User: The target is a KTSC domain-containing protein, and the binder is a nanobody.

Target sequence: MFFIPAARNTIKSSSVEQLEISPATNQALVTYKGGNQYLYSNIDEDAMFDVIFYNVKSFGKWVNDNCKTAGVACFPIAA

Starting nanobody: QVQLAETGGGLVQPGGARTLSCAASESITSFLLSGWYRQAPGKPRELVAEIRRNGRTRYGDSLKGRFTISRDNAANTVNLQMNNLAPEDTALYYCNAHVVEGRNLVEYWGQGTQVTVSS

Here is the predicted structure of the unmutated complex.
Amino acid sequence: MFFIPAARNTIKSSSVEQLEISPATNQALVTYKGGNQYLYSNIDEDAMFDVIFYNVKSFGKWVNDNCKTAGVACFPIAA
Amino acid sequence: QVQLAETGGGLVQPGGARTLSCAASESITSFLLSGWYRQAPGKPRELVAEIRRNGRTRYGDSLKGRFTISRDNAANTVNLQMNNLAPEDTALYYCNAHVVEGRNLVEYWGQGTQVTVSS
């Protein structure tokens, strides 16, 4: 399973330090400031495409809008 | 390595129609995003149409419904139907594709096919 970086960082920083996307599995791997990582599964495909190919204004907003919703499972990654 | 080959270019009369085809060396179902671009001499390359893996499409602003992108999985081609062609559509037309290879998103381009709309 491979993750690729989101298309590019936005100017406005948020609580998200790094955002990586797995298009094959519709998953997002989010690293928050402070180092905590979470794997989010069942991400909307168009939302995922938007962050891969098009600039989003904020990774934090994207994560809140698309990862913290009903139907998206969240798994903490052991530190 | 993905290889892309465009066909279908040539000389066409104003008001005419033409279908361009982009044949791929790998299954087009593996393409995350693929599309058609064009470049006229002295101008920057511009988006004509793109199609996502899920089938959603996006078109360049100046094309206003005259062009349609589609995929033919049986032929393994990404196709561009062009209608009501005008001299301003004269350009070298390129197809491209984006594929995940390992940890990288890799973009591949064809060599281009010339479409010339006679005045």
């Amino acid at each position: 399973m491979f993750f690729i970086p989101a298309a590019r960082n936005t100017i406005k920083s948020s609580s998200v330090e790094q955002l990586e996307i797995s298009p094959a599995t519709n998953q997002a791997l989010v690293t928050y400031k402070g180092g905590n990582q979470y794997l989010y599964s069942n991400i909307d495909e168009d939302a995922m495409f938007d962050v891969i190919f098009y600039n989003v204004k904020s990774f934090g907003k994207w994560v809140n809008d698309n990862c913290k919703t009903a139907g998206v499972a969240c798994f903490p990654i052991a530190a | 390595q993905v290889q892309l080959a465009e066909t279908g270019g040539g000389l066409v009369q104003p008001g005419g129609a033409r279908t361009l085809s982009c044949a791929a060396s790998e299954s087009i179902t593996s393409f995350l995003l693929s599309g058609w671009y064009r470049q006229a001499p002295g101008k920057p390359r511009e988006l004509v149409a793109e199609i996502r893996r899920n089938g959603r499409t996006r078109y360049g602003d100046s094309l206003k419904g005259r062009f349609t992108i589609s995929r033919d999985n049986a032929a393994n081609t990404v196709n561009l139907q062009m209608n009501n062609l005008a001299p301003e559509d004269t350009a070298l037309y390129y197809c491209n594709a984006h594929v995940v290879e390992g940890r990288n998103l890799v973009e591949y381009w064809g060599q281009g096919t010339q479409v010339t709309v006679s005045s």

How does this design sit on the target?

Expert: The structures and binding effects described here all come from computation, not from experiments. Numbering runs sequentially along each chain, with no antibody scheme.

The nanobody covers a target helix and neighboring loops. Its CDR2 faces the helix's acidic residues: R53 forms a salt bridge with target E45, R52 with target D46 and D50, and R56 with target D46. Binder E50 and R58 hydrogen-bond to target Y54. L32 and L33 in CDR1, with H98 and L105 in CDR3, gather around target F53, while binder R103 reaches target F2 and E20.

User: The first round is R53→M. That arginine pairs with target E45 and hydrogen-bonds to the backbone of target P23. What happens?

Expert: It ranks worse, so the starting design remains the parent sequence, the best so far on which each round builds. Methionine finds no lasting contact, probably because it has neither the charge nor the hydrogen-bond donors that this site uses.

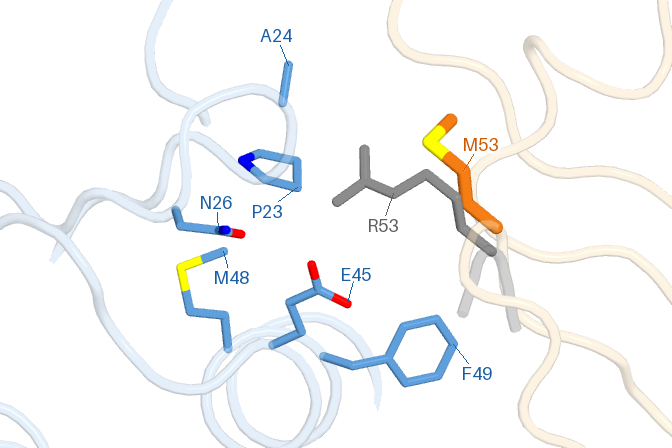
R53→M near target P23, N26 and E45, with the old side chain gray, the new one orange and target residues blue. Each close-up shows one of several predicted models, with close polar atoms joined by dashes; the text follows the consensus of the predictions, so the two can differ.

User: What about R58→Y? The arginine lies against target Y54 and hydrogen-bonds to it.

Expert: This also ranks worse and is dropped. The tyrosine has no stable partner, and binder N54 loses its packing against target E45. Giving up these contacts with nothing in return is the likely cost.

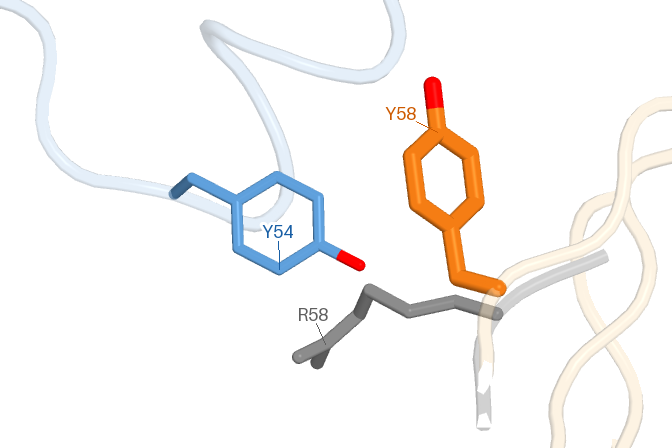
R58→Y beside target Y54.

User: Next is L33→K + H98→Y + G102→P. L33 and H98 both rest on target F53, and G102 grazes target F2.

Expert: The combination ranks better and becomes the parent sequence. K33 lies against target F49 and F53, Y98 stays on target F53, and P102 remains peripheral. Binder R53 gains a hydrogen bond to target N26, and V100 picks up target F2 and A24. Meanwhile, R103 loses its salt bridge to target E20, and L105 leaves target F53.

Lysine's long hydrocarbon stem and tyrosine's ring may cover the aromatic patch better, and proline may stiffen CDR3, but no single change can be credited.

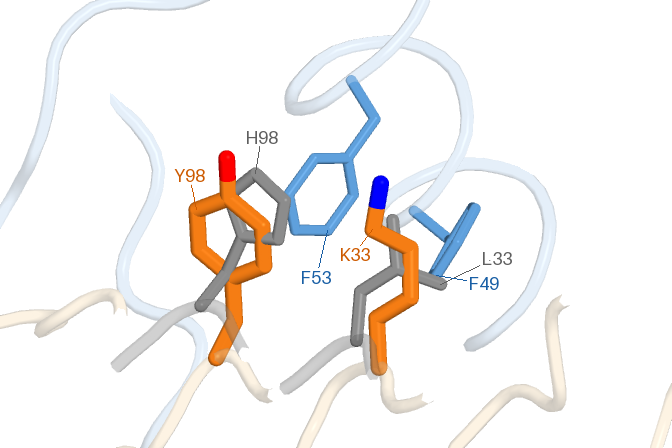
L33→K + H98→Y beside target F49 and F53.

User: And R103→T, where the arginine now only brushes target F2?

Expert: That ranks better and is carried forward. Threonine makes the same faint contact, so the contacts don't explain the gain. Possibly a short side chain suits the loop better than a long, charged one without a partner.

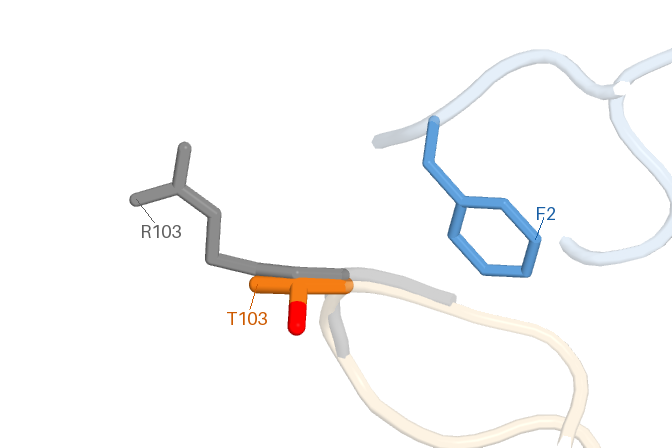
R103→T near target F2.

User: V100 sits against target F2 and A24. How does V100→I do?

Expert: It ranks about the same, and valine stays. Isoleucine keeps both contacts and adds target P23, while binder R56 loses its packing on target D46. There seems to be room for the extra carbon, but no net benefit.

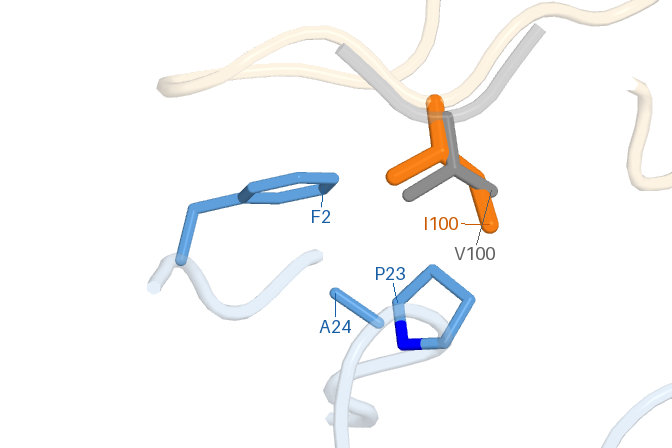
V100→I among target F2, P23 and A24.

User: What of R58→I + Y98→M + V100→N? R58 bonds to target Y54, Y98 rests on target F53, and V100 meets target F2 and A24.

Expert: It ranks far worse, and the nanobody cannot be placed reliably, so its contacts are unknown. Plausibly it hurts to remove a hydrogen-bond donor and an aromatic ring while putting a polar amide in a nonpolar spot.

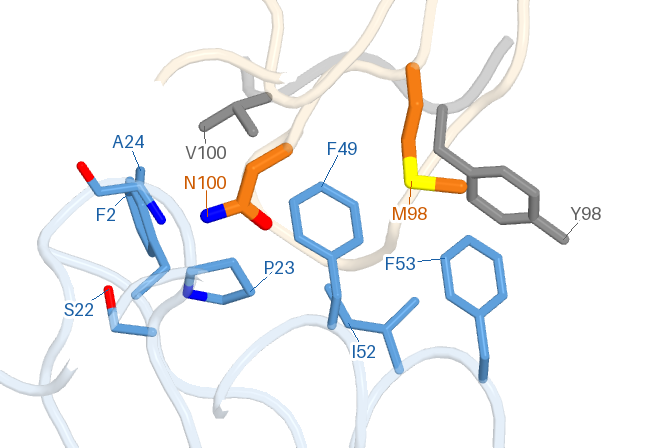
V100→N + Y98→M near target F2, P23, A24 and F53.

User: R52 pairs with target D46 and D50 and leans on target F49. What does R52→H do?

Expert: The design ranks worse, so arginine stays. Histidine keeps target F49 and adds packing and a hydrogen bond with target Y54, but both salt bridges go. Binder L32 also replaces K33 against target F49. The small polar ring apparently gains too little to repay the lost charge pairing.

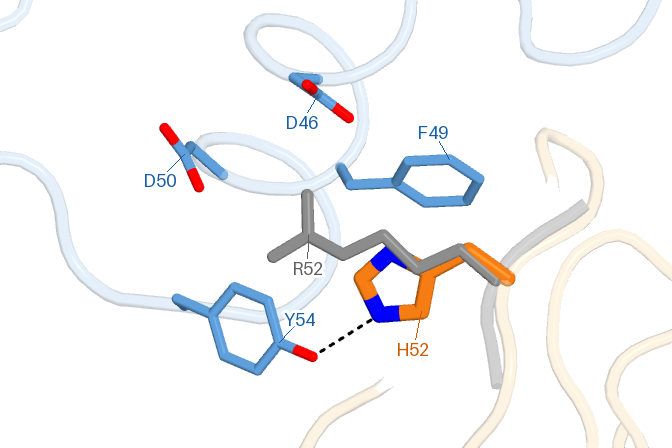
R52→H among target D46, F49, D50 and Y54.

User: Then R52→T + P102→G + N104→T? Besides that same arginine, this changes P102, which skims target M1 and F2, and N104, which skims target F2.

Expert: This one ranks far worse. T52 touches target F49 but forms no salt bridges, and G102 and T104 stay marginal. Despite some new packing elsewhere, the hydrogen bonds from R53 to target N26 and from R58 to target Y54 disappear. A thinner polar network and a looser CDR3 could both contribute.

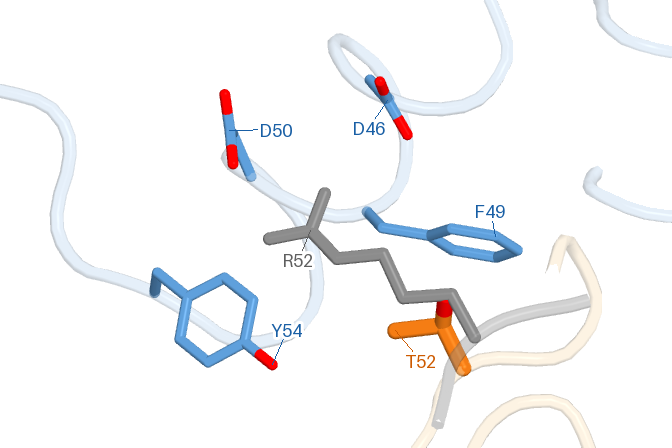
R52→T near target D46, F49, D50 and Y54.

User: How about R52→T + V100→I + P102→E? These residues meet the target's acidic helix, its F2 and A24, and, faintly, its first two residues, respectively.

Expert: It too ranks far worse, with no dependable binding position predicted. V100→I is neutral alone, so suspicion falls on the lost arginine or the replaced proline, though the round cannot separate them.

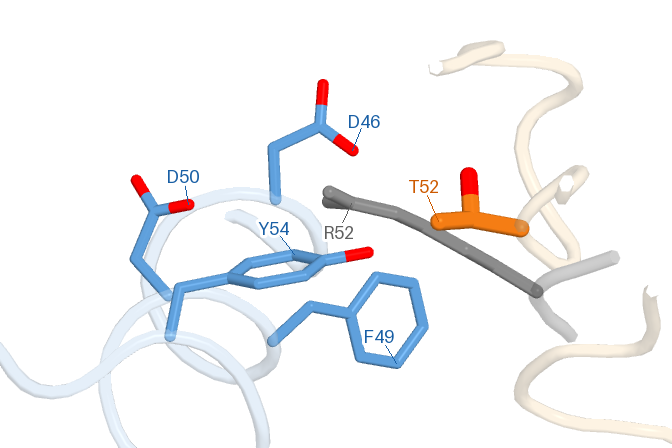
R52→T with target D46, F49, D50 and Y54.

User: Next comes K33→L + T103→R + N104→E. K33 lies across target F49 and F53, while the other two hardly reach target F2.

Expert: The result ranks far worse. Leucine touches the same two rings, and positions 103 and 104 remain peripheral. The losses lie elsewhere: R53 with target N26, N54 with target E45, and L105 with target F2. Two of these changes undo earlier accepted ones, and the effect may act through loop shape.

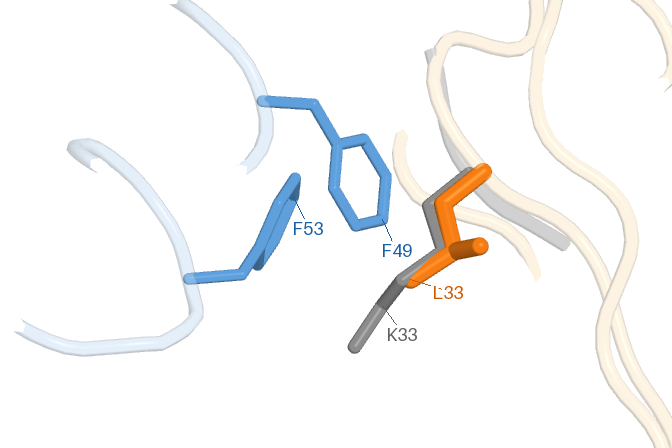
K33→L beside target F49 and F53.

User: What about N104→D alone, at that light contact with target F2?

Expert: It ranks level with the parent sequence, which keeps asparagine. Aspartate only brushes target F2 and I4, suggesting that this edge position tolerates a negative charge without profiting from it.

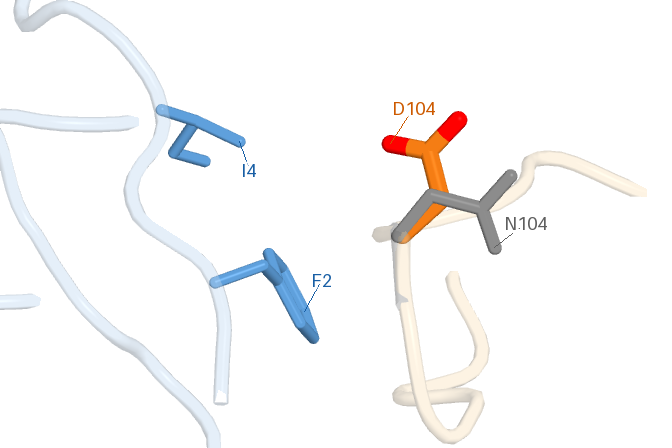
N104→D near target F2 and I4.

User: Consider L32→D + R52→N + R53→K. L32 sits on target P23 and F53. The arginines pair with the helix's acids, and R53 also bonds to target P23 and N26.

Expert: That ranks far worse and yields no trustworthy placement. Aspartate is probably costly against a nonpolar surface, asparagine cannot form salt bridges, and lysine offers fewer hydrogen-bonding options than arginine. Any of these could matter.

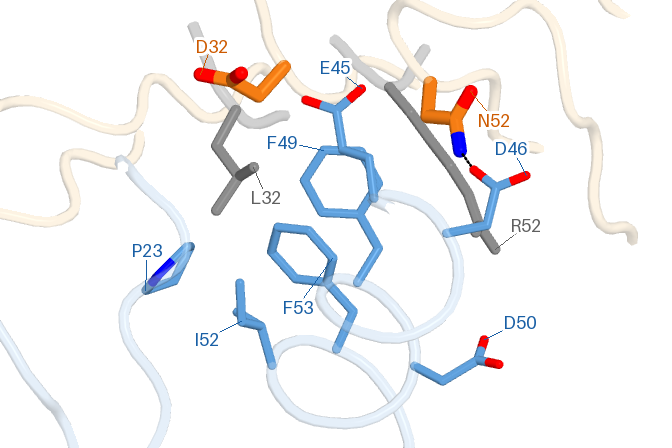
L32→D + R52→N near target P23, D46, D50 and F53.

User: And R56→Y + R58→H + Y98→D? The current residues contact target D46, Y54 and F53, in that order.

Expert: The variant ranks far worse. Y56 rests against target D46 without the salt bridge, H58 has no persistent contact, and D98 still lies on target F53. Contact alone is evidently not enough, since a carboxylate is likely a poor neighbor for that ring, although the lost polar bonds may matter as much.

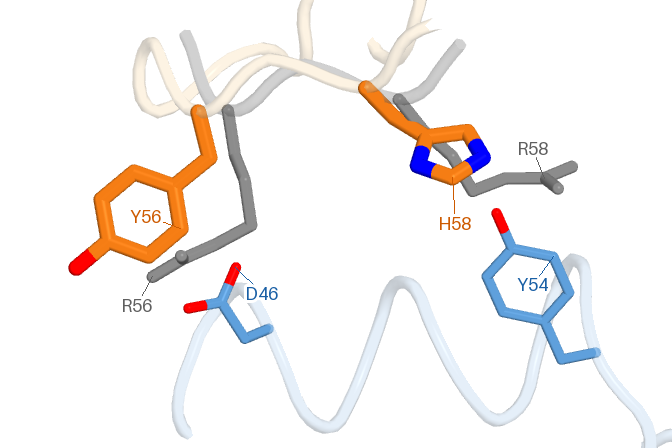
R56→Y + R58→H beside target D46 and Y54.

User: What happens with L32→F + R52→K + P102→Y? L32 touches target P23 and F53, R52 bridges target D46 and D50, and P102 grazes the target's N-terminus.

Expert: It ranks far worse, leaving the modelled arrangement uncertain. Position 32 stays nonpolar and 52 stays positive, so side-chain shape may matter there, or CDR3 may miss its proline.

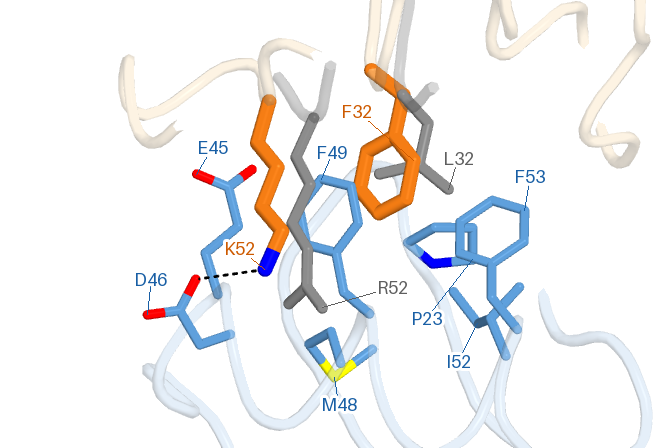
L32→F + R52→K near target P23, D46, F49 and F53.

User: How does L32→V + V100→I + L105→R fare? L32 meets target P23 and F53, V100 meets target F2 and A24, and L105 meets target F2 and I4.

Expert: Again the design ranks far worse, with no reliable contacts to read. Since isoleucine at 100 is tolerated alone, the likelier causes are valine's shorter reach at 32 and a charge at the nonpolar contact of 105.

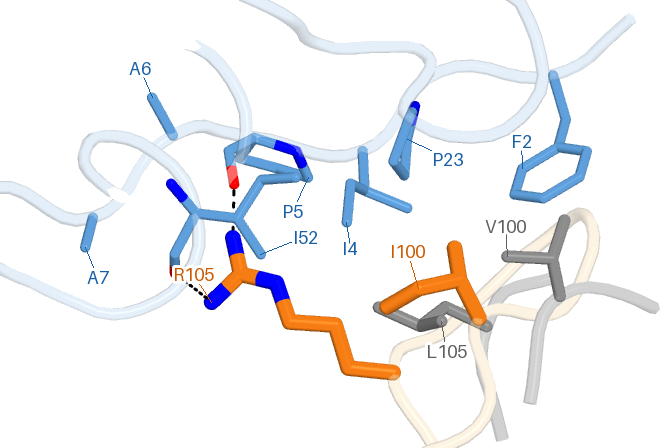
L105→R + V100→I near target F2, I4 and P23.

User: Now R56→A + Y98→R + P102→I. R56 pairs with target D46, Y98 covers target F53, and P102 lightly touches target M1 and F2.

Expert: This ranks far worse, and no convincing complex emerges. Alanine cannot keep the salt bridge, arginine brings charge to an aromatic contact, and isoleucine lacks proline's backbone constraint. Their shares of the loss are unknown.

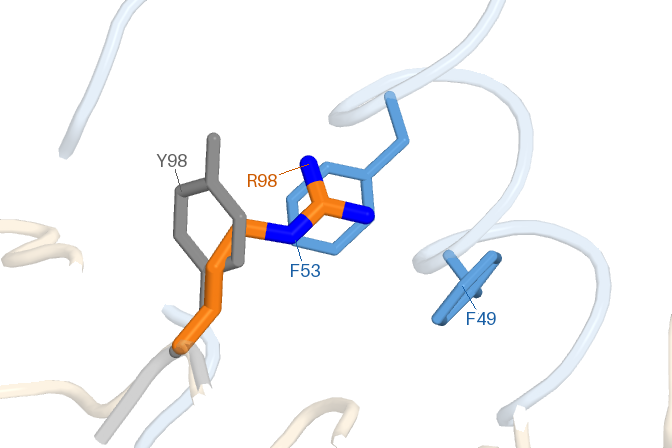
Y98→R beside target F49 and F53, with the variant laid onto the parent sequence's pose.

User: What about N54→D + T103→S + N104→D? N54 lies against target E45 and hydrogen-bonds to target D46, while the others just skim target F2.

Expert: The set ranks far worse, without a well-defined placement. N104→D is neutral alone, and T103→S is a small change at the edge. Repulsion between D54 and the target's two acids is therefore the leading explanation, though it isn't tested separately.

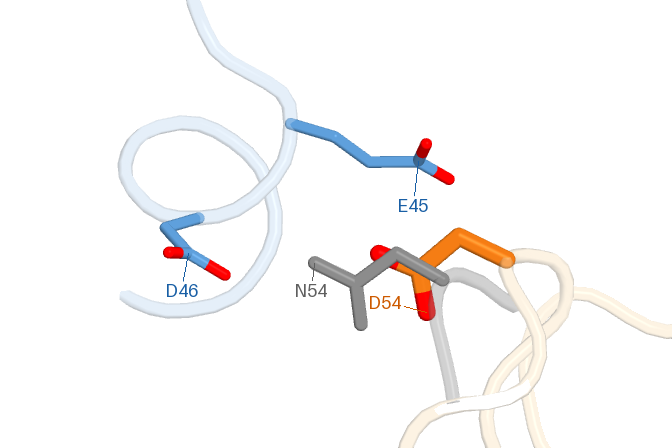
N54→D beside target E45 and D46.

User: Next is R52→F + R58→E + E101→R. R52 engages target D46, D50 and F49, R58 bonds to target Y54, and E101 hardly touches target F2.

Expert: It ranks better, and all three changes enter the parent sequence. F52 nestles against target F49, F53 and Y54, while E58 and R101 make only glancing contacts. Binder R56 trades its packing on target D46 for a hydrogen bond to that residue's backbone, and has salt bridges with both target D46 and D50. Binder L32 and N54 gain target F49 as K33 leaves it, and N54 comes away from target E45.

Unlike histidine or threonine, phenylalanine may fill the aromatic cluster well enough to offset the lost bonds, with R56 serving the acids. The other two changes could also contribute.

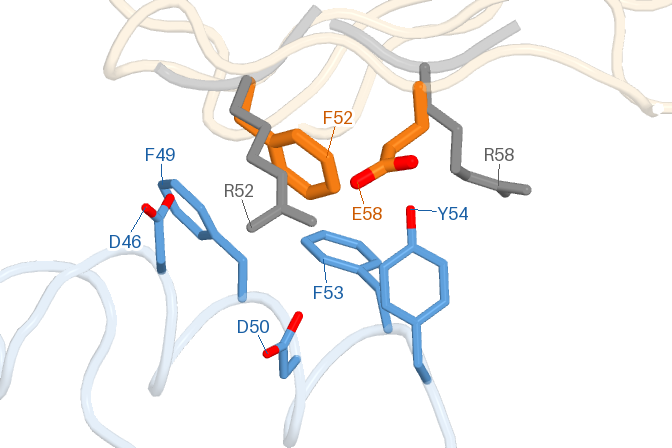
R52→F + R58→E among target D46, F49, D50, F53 and Y54.

User: And L32→A + F52→I + P102→Y? L32 now touches target P23, F49 and F53, F52 sits among the three rings, and P102 brushes target M1 and F2.

Expert: It ranks far worse and cannot be positioned with confidence, so the parent sequence stands. Shrinking two central side chains probably hollows out the interface, and losing proline may add to that.

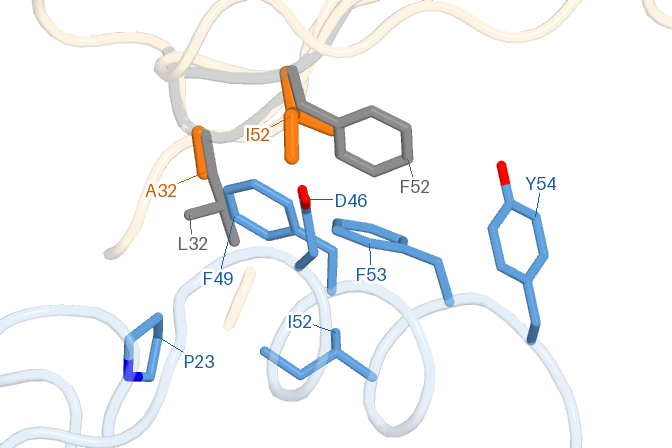
L32→A + F52→I near target P23, F49, F53 and Y54, with the variant laid onto the parent sequence's pose.

User: Which design is best overall?

Expert: The one carrying L33→K + R52→F + R58→E + H98→Y + E101→R + G102→P + R103→T. It ranks far better than the start, and its predicted interface is moderately confident.

Final nanobody: QVQLAETGGGLVQPGGARTLSCAASESITSFLKSGWYRQAPGKPRELVAEIFRNGRTEYGDSLKGRFTISRDNAANTVNLQMNNLAPEDTALYYCNAYVVRPTNLVEYWGQGTQVTVSS

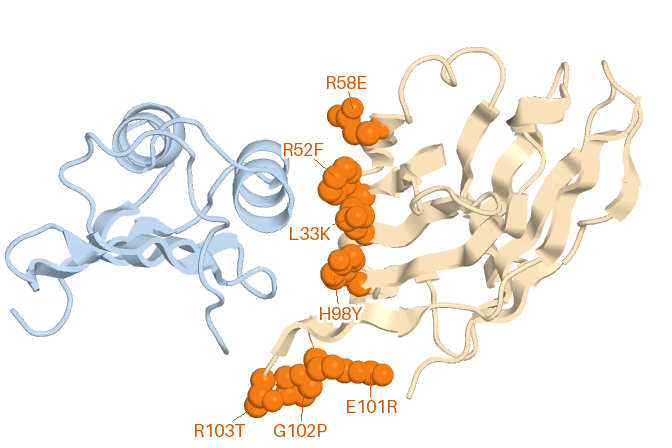
The final complex, with the target pale blue, the binder pale orange and side chains that differ from the start as orange spheres.

User: So what does this target want from a binder?

Expert: The predictions favor nonpolar and aromatic cover for target F49, F53 and Y54, supplied by binder L32, F52, Y98 and the stem of K33, with E50 hydrogen-bonding to target Y54. Along the target's acidic E45, D46 and D50, they favor positive charges and hydrogen-bond donors: arginine at binder positions 53 and 56, and neutral asparagine at 54. Near target F2, they favor aliphatic side chains at binder 100 and 105, and threonine over arginine at 103.

They disfavor an acid at binder 54, charges at 32, 98 or 105, resizing L32, and replacing P102, though all of that evidence comes from combined changes. Giving up a CDR2 arginine's polar bonds is also disfavored, except in the one combination that brings broad aromatic packing in exchange.